Biochemist: A surface that mixes greasy side chains with charged ones is awkward to bind, because covering the former can strip water from the latter. That is the problem on L-threonylcarbamoyladenylate synthase from Actinomycetota, our target for an 83-residue minibinder.

The target sequence is: MQENDLNLAIDAIANDEVVGIPTETVYGLAVNPYSSKAVEKLFSLKERDEKKPVGLLVDSYNTFANLEIVSDYAESLSLYWPGPLTVVVETSEQFALGVGTIDPMSIGVRVPDHKIAISFLVETGPLAVTSANRSGETEATSHIEAESIFSDGVSAYIEGESSINQASTVVDLRISGGKILRQGSLRWPPSYC

The starting binder is: DDEFNDEEIYEAMGLTEEEYLKLLSKDLAERIDRIFKRKSKKMSPEEKEKLYKMYKRIMKRRAKKFPELKEEFQKKLNELYNQ

Predicted complex (target, then binder):
């Protein structure tokens, strides 16, 4: 991973552009979650239905815990992160339209288990991220595949690959006790919890 | 795959959209109470006031959708204010 590539990607996020980002699950497309301009670019690029909101990647459990979360969660959640677990929570954060759902505002959140992704998120803060594919098509697993799909529609492609090649497990924590919405590679609840 | 789709969520639970939103709202006061108690232990008085005001806004907005919860929310807000 070239330091120049990360710096270019950080600048692109700051300029309301779309950036490709590797994660352990799939390769993603990332934008500033507070920028309507950036989120609109992401949806247009993916040809994505506005009713299908995108989720959030954060660098750490502490960043997640500092969001304005209204859902109940145990501190033991930190034991699954970094990792392929997305939790859906209600929040009062003022994200751009298309990031999470509207009324009540709900957002899926994950700390990716990928060193390059975490390093990037430490610099940018939270990012709205979705899989790198046009709607209904197979997800990219590397910057090479993502570039073949989107070409110059993405401002920067951070070099890297996914390793699991399967989307995260999604758990709805808005419901007491949690409800599995999608079963990915991580089994919920794990034996420790 | 997409992160989640609200229709898929409430349909998988066998609920209408309104029933699902009511389910989320019934426990709201209790959830906020637990979250407030956990977070406020490490907060300055100024930080606590900001957190209280945030939850007050959330509860007031939800009470517009579910007026039957208004008294419960007000009672909880009074309890949180006195902590």
């Amino acid at each position: 991973m070239q330091e120049n590539d990360l710096n270019l990607a950080i600048d692109a996020i700051a300029n309301d552009e779309v950036v490709g980002i590797p994660t352990e699950t799939v390769y993603g497309l990332a934008v500033n979650p507070y920028s309507s301009k950036a989120v609109e670019k992401l949806f247009s690029l993916k040809e994505r239905d506005e009713k299908k909101p995108v989720g959030l990647l954060v660098d750490s459990y502490n960043t997640f815990a500092n969001l304005e979360i209204v859902s109940d969660y145990a501190e033991s959640l930190s034991l699954y992160w970094p990792g392929p677990l997305t939790v859906v929570v209600e929040t009062s954060e003022q994200f751009a339209l298309g990031v999470g759902t509207i009324d009540p505002m709900s957002i899926g959140v994950r700390v990716p288990d990928h060193k390059i992704a975490i390093s990037f998120l430490v610099e940018t803060g939270p990012l709205a991220v979705t899989s790198a594919n046009r709607s209904g098509e197979t997800e990219a697993t590397s910057h090479i595949e993502a570039e073949s799909i989107f070409s110059d529609g993405v401002s920067a492609y951070i070099e890297g690959e996914s390793s699991i090649n399967q989307a995260s497990t999604v758990v709805d924590l808005r419901i007491s006790g949690g409800k599995i919405l999608r079963q990915g590679s991580l089994r919920w609840p794990p034996s420790y919890c | 795959d997409d992160e989640f789709n609200d229709e898929e969520i409430y349909e998988a639970m066998g609920l209408t959209e309104e029933e699902y939103l009511k389910l989320l709202s019934k426990d709201l006061a209790e959830r906020i109470d637990r979250i407030f108690k956990r977070k406020s232990k490490k907060m300055s008085p100024e930080e606590k006031e900001k957190l209280y005001k945030m939850y007050k806004r959330i509860m007031k907005r939800r009470a517009k959708k579910f007026p039957e919860l208004k008294e419960e929310f007000q009672k909880k807000l009074n309890e949180l204010y006195n902590q």

Structural biologist: Every structure and outcome here is a model's prediction, with nothing measured at the bench. Each round is compared with the parent, the best design so far.

Biochemist: What does D1S do, in the binder's opening loop?

Structural biologist: It ranks about the same, so the parent stays. With or without that negative charge, the binder cannot be placed confidently on the target.

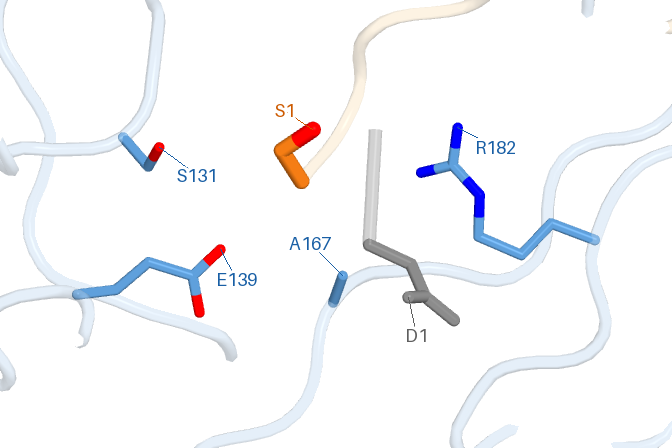
D1S with the old binder laid onto the new pose, showing the old side chain in gray, the new in orange, and target S131, E139, A167 and R182 in blue. Here and below, any dashes link polar atoms that lie close in one sampled model; the text goes by what most predictions agree on, which may be fewer bonds.

Biochemist: And M54V, in the binder's third helix?

Structural biologist: The ranking is essentially unchanged, and methionine stays. The shorter, branched valine leaves the placement uncertain too.

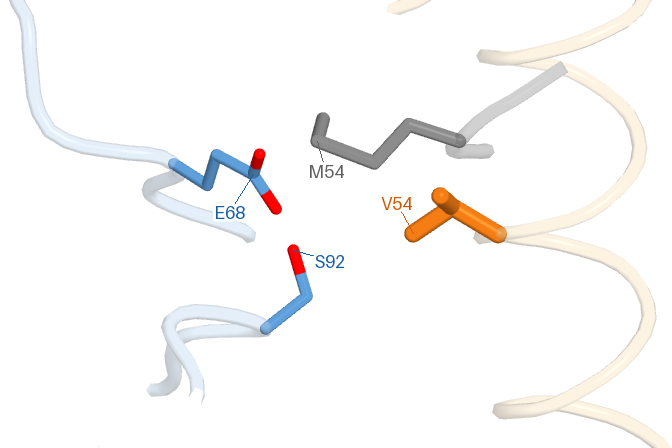
M54V with target E68 and S92.

Biochemist: What about D2A, back in the opening loop?

Structural biologist: It is predicted to be harmless, but brings no gain and is not kept. Trimming this acid to a methyl group still gives no reliable pose.

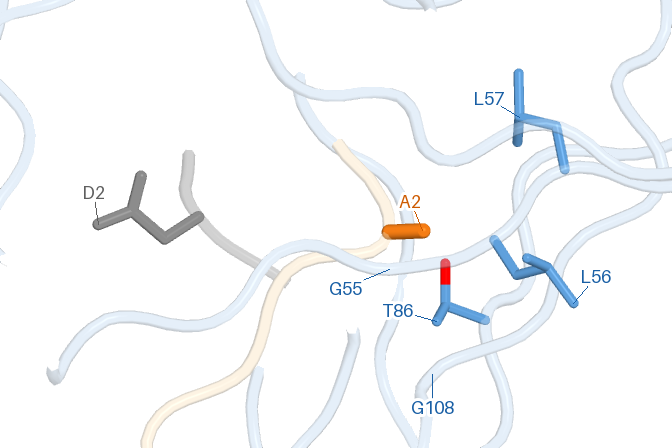
D2A, the old binder laid onto the new pose, with target L56, T86 and G108.

Biochemist: How does L28Y fare, in the second helix?

Structural biologist: It ranks worse and is dropped. Tyrosine is bulkier and more polar, but neither version has dependable contacts to explain the decline.

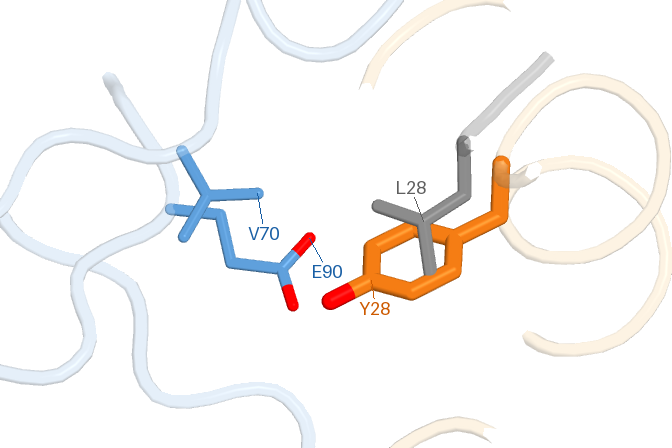
L28Y with target V70 and E90.

Biochemist: And D6Y, in the first helix?

Structural biologist: That ranks about level with the parent, which stays. Exchanging the acid for an aromatic ring leaves the pose unresolved.

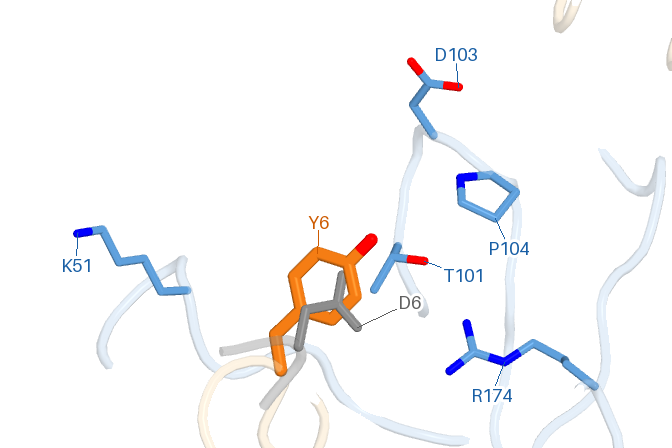
D6Y with target T101, D103 and R174.

Biochemist: What happens with I35D, in the second helix?

Structural biologist: It ranks better and becomes the parent. A confident pose appears, with binder D35 resting against target V70 and hydrogen bonding to the backbone of target S71. Isoleucine's side chain cannot make that bond, so the carboxylate may help fix the helix's position.

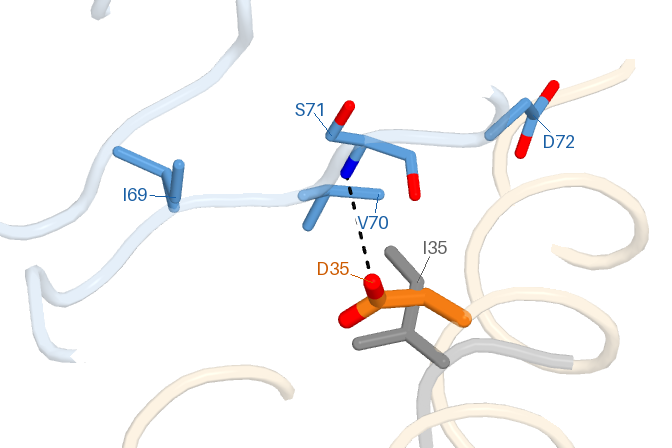
I35D with target I69, V70, S71 and D72.

Biochemist: And K39Y, one helical turn along?

Structural biologist: It ranks far worse, so lysine stays. Binder K39 hydrogen bonds to the backbone of target I69, whereas with tyrosine the whole pose becomes uncertain. A flexible amine probably reaches that backbone in a way a stiff ring cannot.

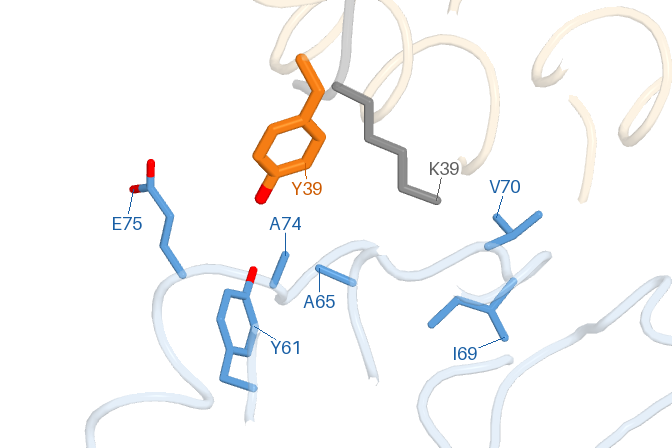
K39Y, laid onto the parent's pose, with target I69, V70, A74 and E75.

Biochemist: What about I9Y/D35Y/I58Y, a tyrosine in each helix?

Structural biologist: The set is predicted to be harmful and is discarded. In the parent, binder I9 meets target L181, binder D35 meets target V70 and S71, and binder I58 lies against target T91 and S92. The variant has no trustworthy placement. Crowding is plausible, but no single substitution can be blamed.

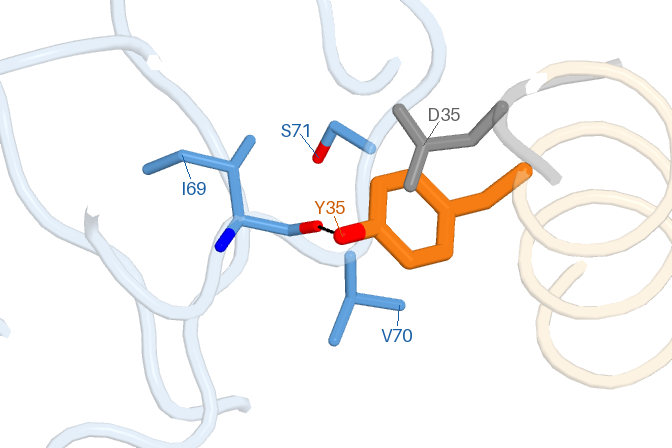
D35Y with target I69, V70 and S71.

Biochemist: How does R62H do, in the third helix?

Structural biologist: It ranks better and is carried forward. Binder R62 forms a salt bridge with target E90, while the histidine sits against target M105. Elsewhere, binder D6 gains contact with target T101, and binder M13 with target I175. The compact ring may let the whole binder settle more snugly.

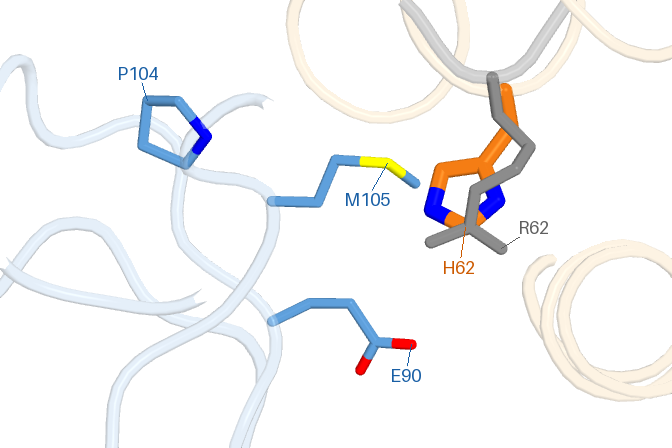
R62H with target E90, P104 and M105.

Biochemist: And F4W/N5Y, in the opening loop?

Structural biologist: The ranking hardly moves, so neither is kept. Binder F4 touches target V88 and T101, and tryptophan adds target P53, S106, I107 and G108. Binder N5 grazes target K51 and K52, while tyrosine leans on K52. Binder D2 also gains target T86, but binder D6 loses its packing against target T101. Touching more surface does not guarantee a better design.

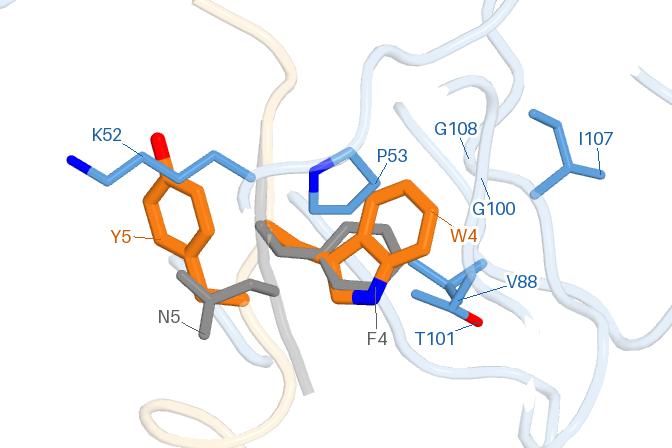
F4W/N5Y with target K52, P53, V88, T101 and I107.

Biochemist: What does I9A do, in the first helix?

Structural biologist: It is predicted to be helpful and joins the parent. Alanine still reaches target L181, as isoleucine does. Binder F4 gains target I107, while binder I58 loses target T91. I infer that a methyl group suffices here and lets the helix fit more easily.

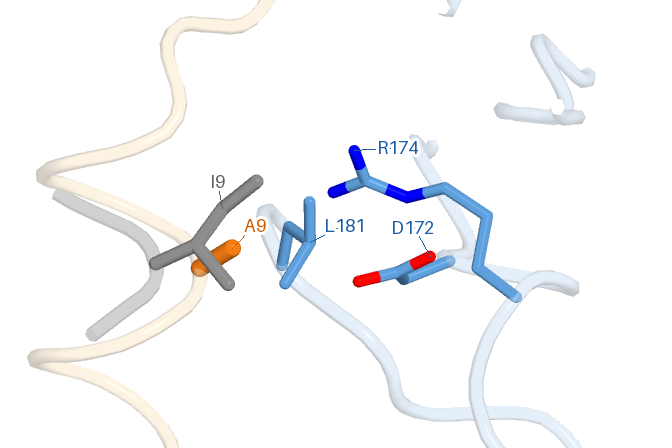
I9A with target D172, R174 and L181.

Biochemist: And D6I, in the same helix?

Structural biologist: It ranks about the same, and aspartate stays. Binder D6 touches target T101 and forms a salt bridge with target R174, whereas isoleucine finds no consistent partner. Elsewhere, binder E3 and I58 gain contacts while F4 and Y20 lose some. The salt bridge seems dispensable, or its loss is offset.

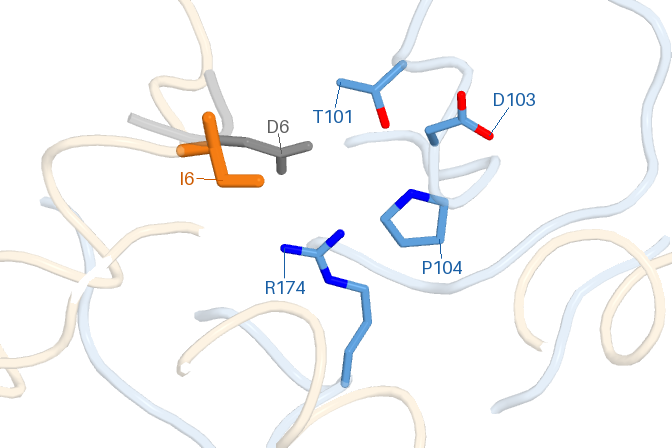
D6I with target T101, D103, P104 and R174.

Biochemist: What about N5S/D6N, where the loop enters that helix?

Structural biologist: The pair ranks better, and both are kept. Binder N5 only brushes target P53, and serine makes no lasting contact. Binder N6 stays against target T101 and trades the salt bridge for hydrogen bonds to target T101, R174 and the D103 backbone. An amide both donates and accepts, which may suit this polar patch.

Binder E8 also gains a salt bridge with target R182 and binder I58 regains target T91, while binder F4 loses target I107 and G108. Neither substitution can take sole credit.

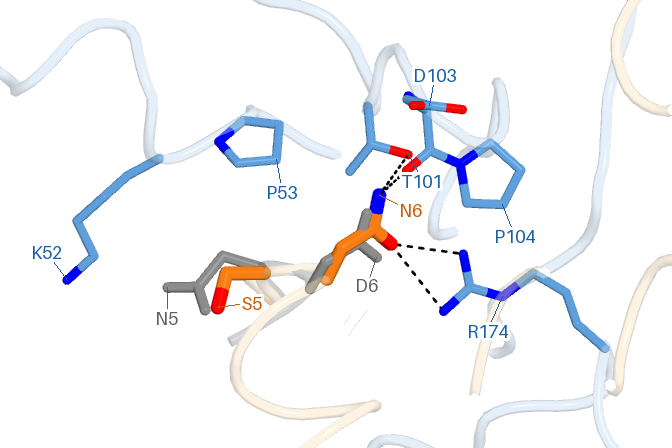
N5S/D6N with target P53, T101, D103 and R174.

Biochemist: How does D1P/A9T/M13A fare, across the opening loop and first helix?

Structural biologist: It ranks worse, so the parent stands. Proline removes binder D1's charge near target E139, keeps the backbone hydrogen bond to target R182, and touches target S131, E139 and A167. Binder T9 still meets target L181. But binder M13 lies against target I175 and K179, whereas alanine only skims K179.

The hydrogen bond from binder N6 to target R174 also goes, as does packing by binder D2 and L21. Losing methionine's reach may matter, though this round cannot isolate it.

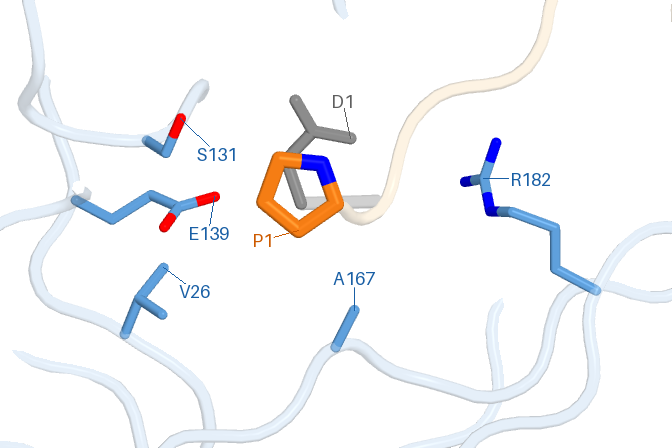
D1P with target S131, E139, A167 and R182.

Biochemist: And D1S/I32V/M54V, spanning the loop and the second and third helices?

Structural biologist: Together they are predicted to be helpful, giving a new parent. Binder S1 keeps the backbone bond to target R182 without placing an acid beside target E139. Binder V32 retains isoleucine's contact with target V70. Binder V54 keeps target E68 but gives up I69, and binder I58 gains target E90.

Relief of charge repulsion is a plausible reason. D1S and M54V each change little alone, but that is in a binder with no settled pose, so the credit does not simply pass to I32V.

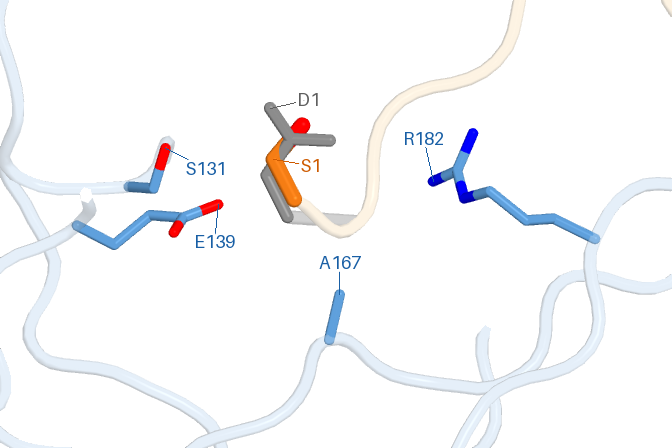
D1S with target S131, E139, A167 and R182.

Biochemist: What happens with A9W/D35G/V54N, one in each helix?

Structural biologist: It ranks far worse and is rejected. The parent's A9, D35 and V54 touch target L181, V70 and E68 respectively, while the variant cannot be placed reliably. Tryptophan may crowd the interface and glycine may loosen the helix, but the three effects cannot be separated.

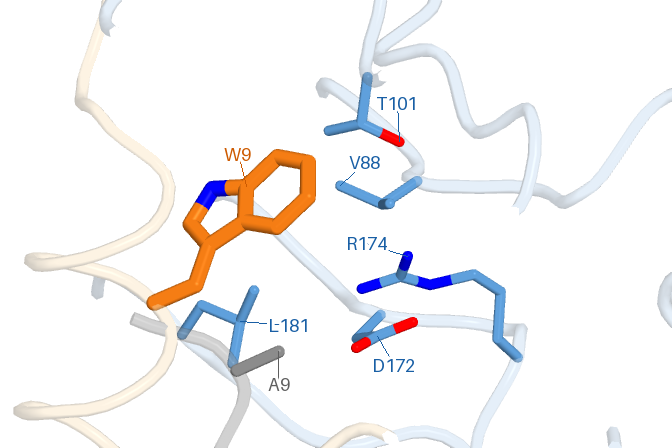
A9W with target V88, T101, R174 and L181.

Biochemist: Which design is best overall?

Structural biologist: The one carrying D1S/N5S/D6N/I9A/I32V/I35D/M54V/R62H. It ranks far better than the start and has a confident predicted interface.

Its sequence is: SDEFSNEEAYEAMGLTEEEYLKLLSKDLAERVDRDFKRKSKKMSPEEKEKLYKVYKRIMKRHAKKFPELKEEFQKKLNELYNQ

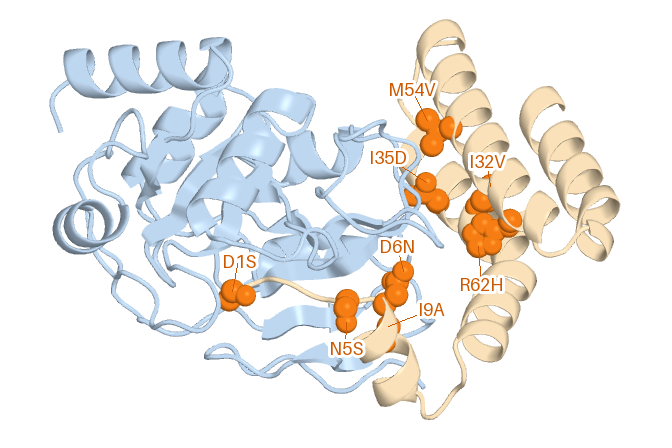
The final complex, with the target pale blue, the binder pale orange and the side chains that differ from the start as orange spheres.

Biochemist: So what does this target want from a binder?

Structural biologist: Along the target's I69 to S71 stretch, the predictions favor polar side chains that can reach the backbone. Binder D35 and K39 each have support from a single substitution, although in the final design D35 keeps only its packing against target V70. Single substitutions also favor a small binder A9 against target L181, and binder H62, which ends up hydrogen bonded to target E90.

Grouped substitutions suggest, less firmly, a neutral binder residue 1, an amide at 6 beside target T101 and R174, and a long nonpolar side chain at 13 against target I175. The final model also sets binder F4 against target V88 and L181, and pairs binder D2, E3 and E8 with target R110, R48 and R182. Binder R31, R34 and R57 likewise meet target E90, D72 and E68.

The predictions disfavor tyrosine at binder position 39 and, in the starting design, at 28. More tentatively, avoid large rings at 9, tyrosine or glycine at 35, and shortening 13. Overall, they favor modest side chains with well-matched polar partners over added aromatic bulk.